# Side-chain replacements in an antibody Fv against Cas2

The target is the bacterial CRISPR-associated endoribonuclease Cas2.

Target sequence: MPMTVVVTRDVADRYRGFLASVMPEVAPGVYVSPEVSRAVRERIWTVLSDWWATMPGGSVVMSWRDGTSAGGLGLAMLGTPPVELADLDGVLVVRRKASTPPVL

Starting Fv, with its heavy chain (HC) and light chain (LC) each numbered sequentially: VH: EVQLVESGGGLVQPGGSLRLSCAASGFTFRRFDMHWVRQAPGKGLEWVAYIDPDLGDTYYADSVKGRFTISADTSKNTAYLQMNSLRAEDTAVYYCAREYNGGGRYRGNFKGLDYWGQGTLVTVSS VL: DIQMTQSPSSLSASVGDRVTITCRASQSVEDFLAWYQQKPGKAPKLLIYSASRLQSGVPSRFSGSRSGTDFTLTISSLQPEDFATYYCQQYLGRHFTFGQGTKVEIK

Backbone model:
Amino acid sequence: MPMTVVVTRDVADRYRGFLASVMPEVAPGVYVSPEVSRAVRERIWTVLSDWWATMPGGSVVMSWRDGTSAGGLGLAMLGTPPVELADLDGVLVVRRKASTPPVL
Amino acid sequence: EVQLVESGGGLVQPGGSLRLSCAASGFTFRRFDMHWVRQAPGKGLEWVAYIDPDLGDTYYADSVKGRFTISADTSKNTAYLQMNSLRAEDTAVYYCAREYNGGGRYRGNFKGLDYWGQGTLVTVSS
Amino acid sequence: DIQMTQSPSSLSASVGDRVTITCRASQSVEDFLAWYQQKPGKAPKLLIYSASRLQSGVPSRFSGSRSGTDFTLTISSLQPEDFATYYCQQYLGRHFTFGQGTKVEIK
Repeated sequence: MPMTVVVTRDVADRYRGFLASVMPEVAPGVYVSPEVSRAVRERIWTVLSDWWATMPGGSVVMSWRDGTSAGGLGLAMLGTPPVELADLDGVLVVRRKASTPPVL
Repeated sequence: EVQLVESGGGLVQPGGSLRLSCAASGFTFRRFDMHWVRQAPGKGLEWVAYIDPDLGDTYYADSVKGRFTISADTSKNTAYLQMNSLRAEDTAVYYCAREYNGGGRYRGNFKGLDYWGQGTLVTVSS
Repeated sequence: DIQMTQSPSSLSASVGDRVTITCRASQSVEDFLAWYQQKPGKAPKLLIYSASRLQSGVPSRFSGSRSGTDFTLTISSLQPEDFATYYCQQYLGRHFTFGQGTKVEIK
């Protein structure tokens, strides 16, 4: 019953249409559900990733509770610069790295 | 050789309880989600319940929610279906089936229910 | 829940016939659609997954296709062992749902 969150920005309409069919859209481009299993999450991400290969643009971030990861945070991203998660005295923090330009 | 063997079916009165077992062998149990699917006599297939044995997530069909509980014991490679408050309409053959849960980014890894047991009959009758 | 509407409910055919069974999803399931074969007294057997991918050990006369939310199972030349009931099933969401089945009988 952990929450899954997907945030989109400036993506093609089919991304938002698909996400709305499997998760409540609680704000424009923001999808939240406590009813997304690991298997469902992976199927959703596979669809988004396959589309990204031919329709890149904007960004997609998915987060979920991951009891097997340090800090308990699962992350998947398309179109955002890489981030590094670090544990600072029991507090999970984000460090940003410079993005690598897209290869065309 | 992959095997799924269901047991625990039988005759039970309305309001009664049964516990079904699905013993798995021949594959890495934690790599598969487990499902129960039932088929009333002469009828089609109805999905009943789901468990991720590794993470413990469970989901139920609306027709059984609150009455049935799916569980798994990874040390015994076994899934269970506890059925309470049984009704005549629960009469069916109950199949366990597996779904590969290590799919990653390749759609070809998402195969639905790729192996089924032979089923166990549950009869709910006065 | 996503409803799967399967047609026809039954059909009669002769050995060698081309058989087509259709399934419509009430909303997009992308390619997360499977086809199963069930013979009397036996468990269902996976034939097709991901809408069009053939499961290992399944004869190549079976094929699947997708157009939007419409899915088709085709048997190119019906064999005696193919007389069975066929089910489509979506596996995108947390609740799996099946079509009501298509019984294929000897004409």

Nothing here was measured at the bench; all structures and effects on binding are computed predictions.

## Round 1: HC Tyr50Arg

For this binder, HC Tyr50Arg is predicted to be binding-neutral. The tyrosine, in CDR-H2, rests against Cas2 Ser37. Arginine gives up that contact and brings a positive charge near Cas2 Arg43. Although this looks unfavorable, the position appears to tolerate it. The starting Fv remains the working design.

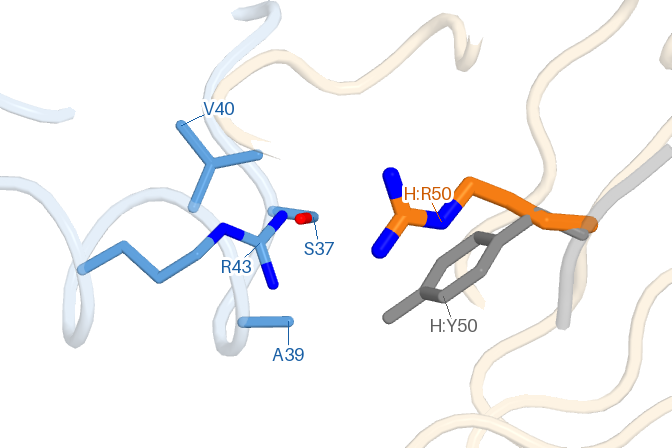
HC Tyr50Arg, with the old side chain in gray, the new one in orange, and Cas2 Ser37, Ala39, Val40 and Arg43 in blue. Dashes in these pictures mark polar contacts in a single prediction; the description keeps to bonds found in a majority of the models.

## Round 2: LC Leu92Pro

The LC Leu92Pro variant is predicted to bind far less tightly than the working design. This CDR-L3 leucine lies against Cas2 Phe18 and Val22, and its backbone hydrogen-bonds to Cas2 Arg43. The variant cannot be placed reliably on the target, so its contacts are unknown. Proline restricts the backbone and may distort the loop. Leucine stays.

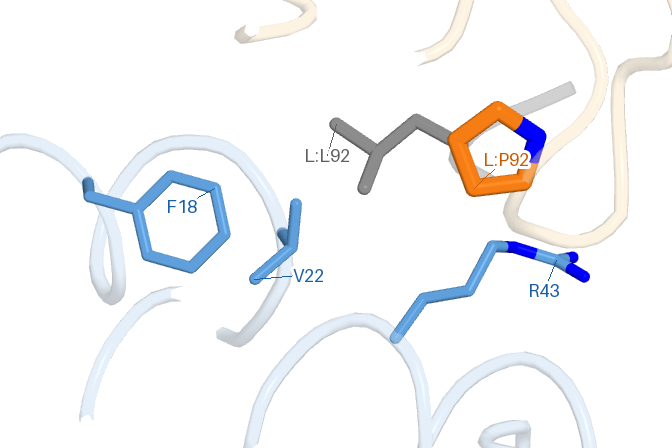
LC Leu92Pro, superimposed on the working design's pose, with Cas2 Phe18, Val22 and Arg43.

## Round 3: LC Leu92Gly

Calculations indicate that LC Leu92Gly disfavors complex formation. Glycine only grazes Cas2 Val22, Val40 and Arg43, losing leucine's hydrophobic packing and the backbone hydrogen bond. Elsewhere, HC Lys65 gains a salt bridge to Cas2 Glu35 and the HC Gly103 backbone bonds to Cas2 Glu42, but these evidently do not compensate. Leucine, which may also steady the loop, is retained.

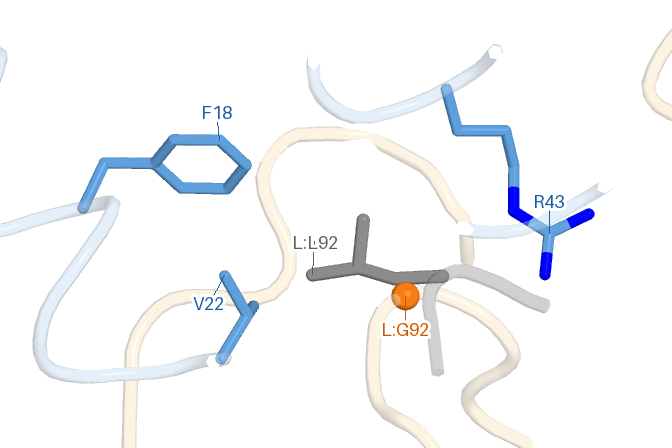
LC Leu92Gly with Cas2 Phe18, Val22 and Arg43.

## Round 4: LC Tyr91Met

With LC Tyr91Met, predicted binding weakens relative to the working design. This CDR-L3 position keeps its backbone hydrogen bond to Cas2 Arg43, but methionine does not reproduce the ring's packing against that residue. A flat aromatic face probably supports arginine better than a flexible chain does.

The wider interface also shifts. Among other changes, HC Phe110 loses contact with Cas2 Glu42 and Thr46, while LC Phe96 meets Cas2 Val40. The replacement is dropped.

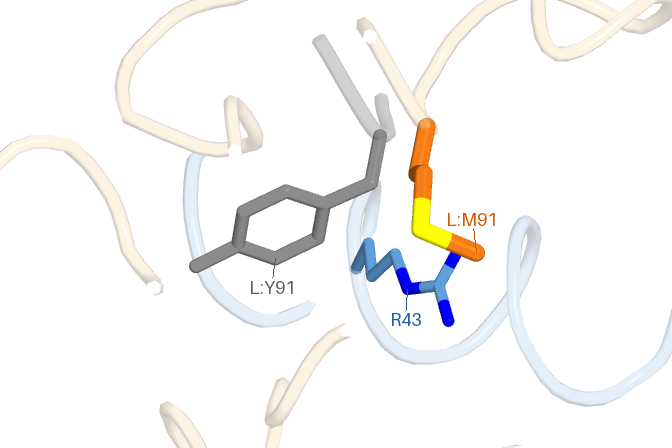
LC Tyr91Met beside Cas2 Arg43.

## Round 5: HC Tyr59Lys

HC Tyr59Lys is expected to make little difference to binding. The CDR-H2 tyrosine covers Cas2 loop residues Glu35 and Ser37 and hydrogen-bonds to the latter's backbone. Lysine instead touches Cas2 Met1 and Glu35, without forming a salt bridge. Gains elsewhere, including a bond from the HC Asn101 backbone to Cas2 Arg38, may offset the losses. The working design keeps tyrosine.

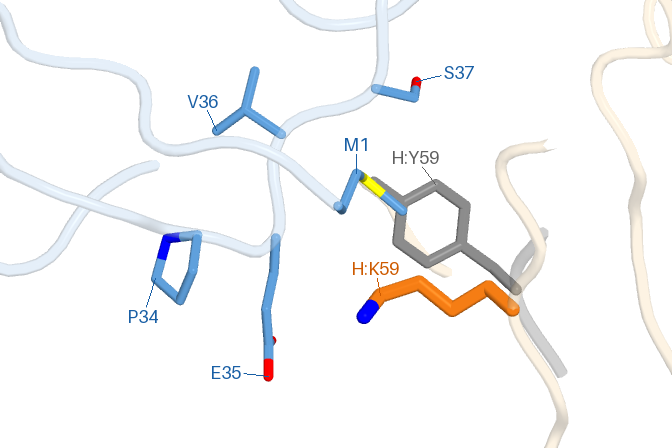
HC Tyr59Lys with Cas2 Met1, Pro34, Glu35, Val36 and Ser37.

## Round 6: HC Phe110Tyr

The modelled complex with the HC Phe110Tyr variant is weaker than that with the working design. In CDR-H3, phenylalanine sits against Glu42, Arg43 and Thr46 on a Cas2 helix. Tyrosine adds a hydrogen bond to Glu42 but no longer packs against Thr46. The new bond may not repay the cost of taking a hydroxyl out of water and fitting it into the interface. Phenylalanine stays.

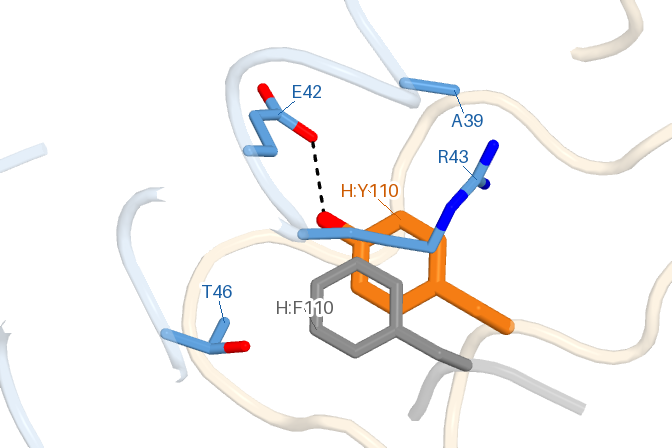
HC Phe110Tyr with Cas2 Ala39, Glu42, Arg43 and Thr46.

## Round 7: HC Gly104Tyr

Calculations indicate that HC Gly104Tyr is neutral toward complex formation. The CDR-H3 glycine only skims Cas2 Glu42 and Thr46, whereas tyrosine leans on the glutamate and makes a backbone hydrogen bond to the threonine. The contacts do not explain why this brings no benefit, and the replacement is not carried forward.

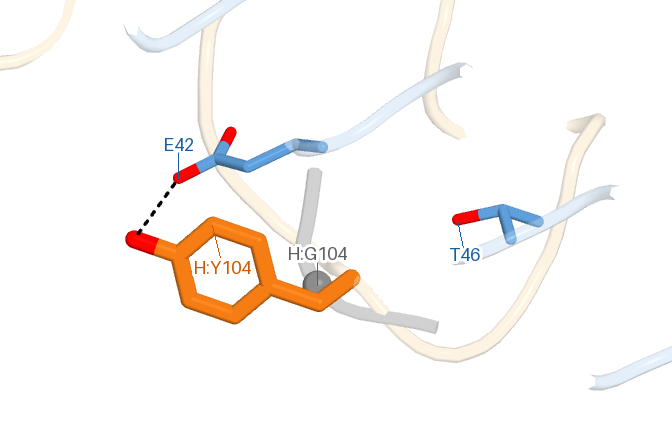
HC Gly104Tyr beside Cas2 Glu42 and Thr46.

## Round 8: HC Tyr50Gln and LC Gly93Leu

With HC Tyr50Gln and LC Gly93Leu together, predicted binding improves on the working design. Glutamine retains only a trace of tyrosine's contact with Cas2 Ser37. In CDR-L3, a glycine that brushes Cas2 Val40 and Arg43 becomes a leucine that settles against Cas2 Val22, a contact LC Leu92 now gives up. LC Arg94 gains a hydrogen bond to the Cas2 Glu35 backbone, while HC Tyr59 and HC Phe110 lose some packing.

The hydrophobic pairing of leucine and valine is a plausible contributor, but neither replacement is tested alone, so the credit cannot be assigned. Both enter the working design.

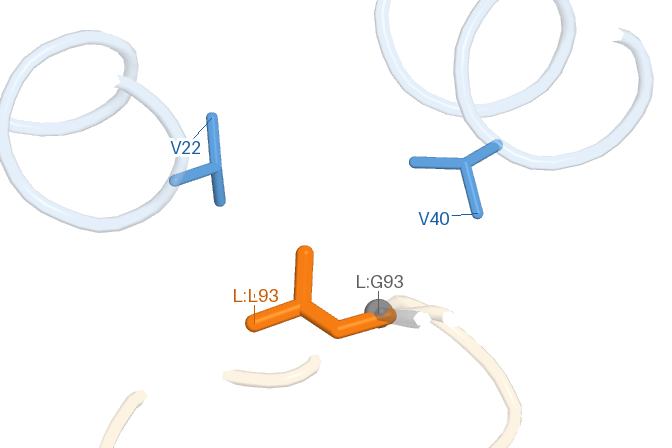
LC Gly93Leu with Cas2 Val22 and Val40.

## Round 9: LC Tyr91Phe

For this binder, LC Tyr91Phe is predicted neither to help nor to hinder binding. Phenylalanine preserves the packing and the backbone hydrogen bond to Cas2 Arg43. Read alongside the methionine result, this suggests that the aromatic ring matters and the hydroxyl is dispensable. Tyrosine remains in place.

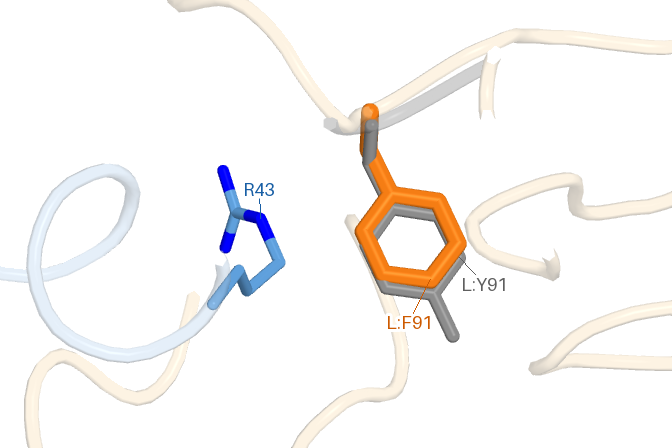
LC Tyr91Phe beside Cas2 Arg43.

## Round 10: LC Phe32Trp

The LC Phe32Trp variant is expected to bind about as tightly as the working design. The CDR-L1 phenylalanine adjoins Cas2 Arg43, and the larger tryptophan keeps that contact while reaching Cas2 Thr46. The site seems to have room for either ring without rewarding extra surface, so phenylalanine is kept.

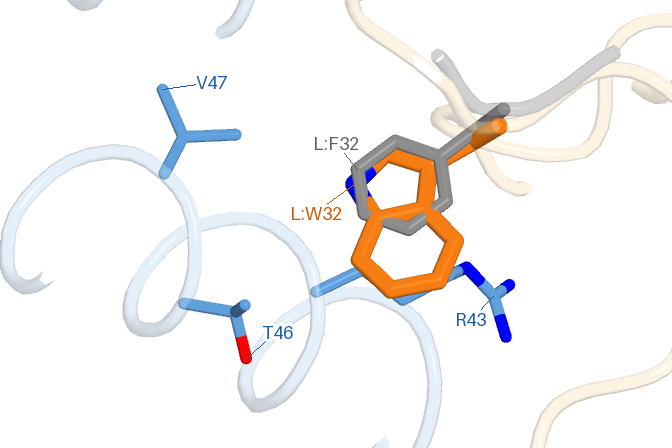
LC Phe32Trp with Cas2 Arg43, Thr46 and Val47.

## Round 11: LC Arg94Asp

Calculations indicate that LC Arg94Asp favors complex formation. The CDR-L3 arginine engages Cas2 Glu35 through packing, a salt bridge and a hydrogen bond to its backbone. Aspartate instead hydrogen-bonds to the backbone and side chain of Cas2 Ser37 and nestles against Cas2 Val40.

Ser37 lies just before a helix, where backbone NH groups often welcome a carboxylate. A short side chain anchored there may be worth more than a salt bridge made by a long, flexible one. Aspartate joins the working design.

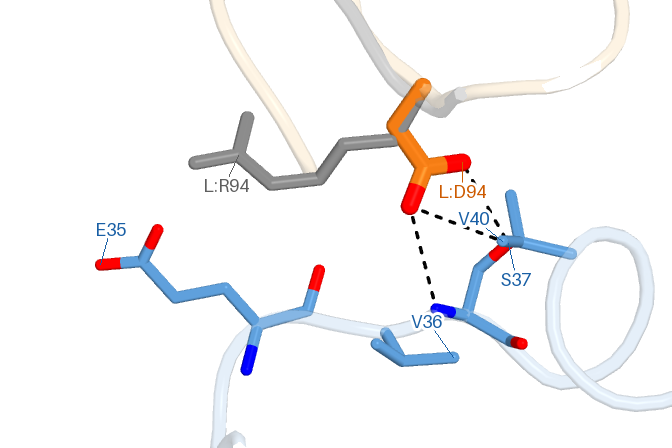
LC Arg94Asp with Cas2 Glu35, Val36, Ser37 and Val40.

## Round 12: LC Leu92Ala

With LC Leu92Ala, computed binding falls below that of the working design. Leucine's contact with Cas2 Phe18 and its backbone bond to Cas2 Arg43 disappear, leaving alanine in faint contact with Cas2 Val40. As with glycine, shortening the side chain also costs a backbone interaction, which suggests that leucine's packing positions the loop. The replacement is dropped.

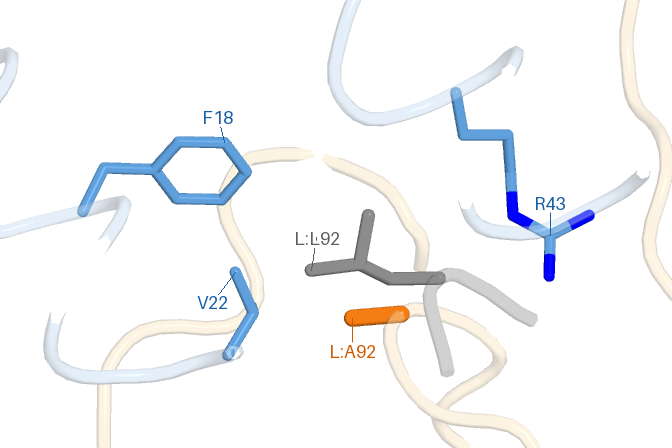
LC Leu92Ala with Cas2 Phe18, Val22 and Arg43.

## Round 13: LC Arg53Thr

LC Arg53Thr is predicted to be binding-neutral. Neither residue at this CDR-L2 position makes lasting contact with Cas2, which probably explains why removing the charge matters so little. The working design is unchanged.

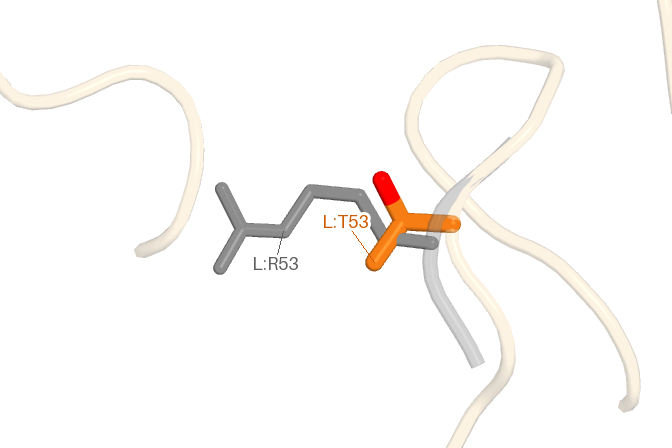
LC Arg53Thr, with no Cas2 residue near enough to be drawn.

## Round 14: LC Leu92Phe

The LC Leu92Phe variant is modelled to bind less tightly than the working design. Phenylalanine keeps leucine's contact with Cas2 Phe18 and the backbone bond to Cas2 Arg43, and adds packing against Cas2 Val22, Arg43 and Ile44. However, LC Gln27 loses its hydrogen bond to the Cas2 Ser21 backbone. The bulkier ring may fit only at its neighbors' expense, so more contact need not mean a better interface. Leucine stays.

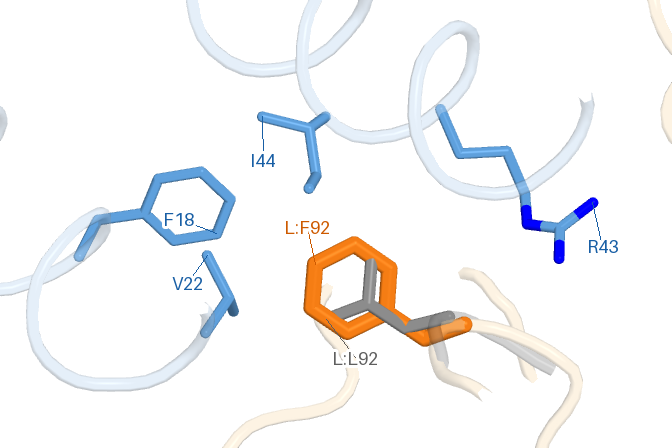
LC Leu92Phe with Cas2 Phe18, Val22, Arg43 and Ile44.

## Round 15: HC Asp33Asn

Calculations indicate that HC Asp33Asn favors association with Cas2. The CDR-H1 aspartate has no persistent target contact, and asparagine only grazes Cas2 Ala39, so direct contacts do not account for the gain. One possibility is that a neutral amide is easier than a carboxylate to shield from water when the complex forms. The replacement is kept.

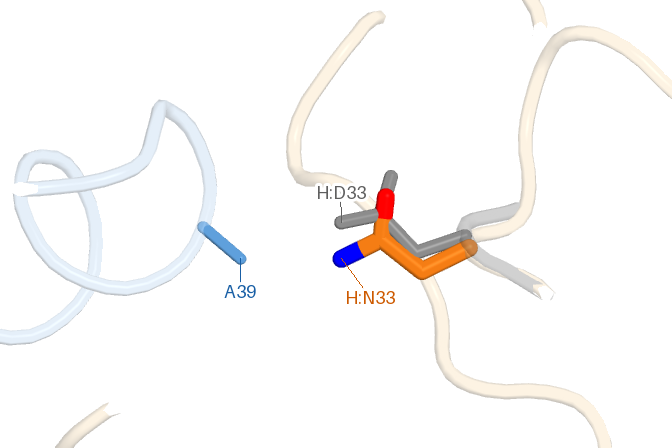
HC Asp33Asn beside Cas2 Ala39.

## The design with HC Asp33Asn, HC Tyr50Gln, LC Gly93Leu and LC Arg94Asp

The best design carries these four replacements. It is predicted to bind far better than the starting Fv, and its interface is modelled with confidence.

Final sequence: VH: EVQLVESGGGLVQPGGSLRLSCAASGFTFRRFNMHWVRQAPGKGLEWVAQIDPDLGDTYYADSVKGRFTISADTSKNTAYLQMNSLRAEDTAVYYCAREYNGGGRYRGNFKGLDYWGQGTLVTVSS VL: DIQMTQSPSSLSASVGDRVTITCRASQSVEDFLAWYQQKPGKAPKLLIYSASRLQSGVPSRFSGSRSGTDFTLTISSLQPEDFATYYCQQYLLDHFTFGQGTKVEIK

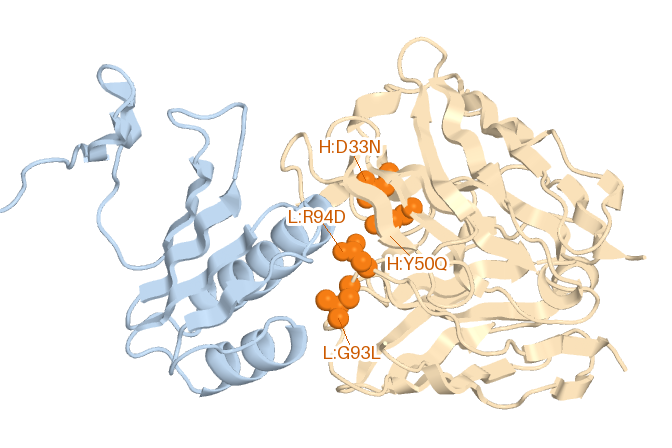
The whole final complex, with Cas2 in pale blue, the Fv in pale orange, and side chains that differ from the start as orange spheres.

## What Cas2 wants from a binder

The predictions favor a binder that surrounds Cas2 Arg43 with an acid at HC 99, backbone hydrogen bonds from LC 91 and 92, and aromatic rings at LC 32, LC 91 and HC 110. Complementary charges line the same helical stretch: HC Asp52 and Asp54 pair with Cas2 Arg38, HC Arg105 with Cas2 Glu42, and HC Arg107 with Cas2 Asp50. None of these salt bridges is tested by replacement.

Against Cas2 Phe18 and Val22, the predictions favor a medium-sized hydrophobic side chain at LC 92, where leucine outperforms every alternative tried. Leucine at LC 93 is supported only in combination with glutamine at HC 50. Aspartate is preferred to arginine at LC 94, facing Cas2 Ser37, and asparagine to aspartate at HC 33.

The choices to avoid, by the same predictions, are proline above all at LC 92, glycine, alanine or phenylalanine at that position, methionine in place of the ring at LC 91, and an added hydroxyl at HC 110.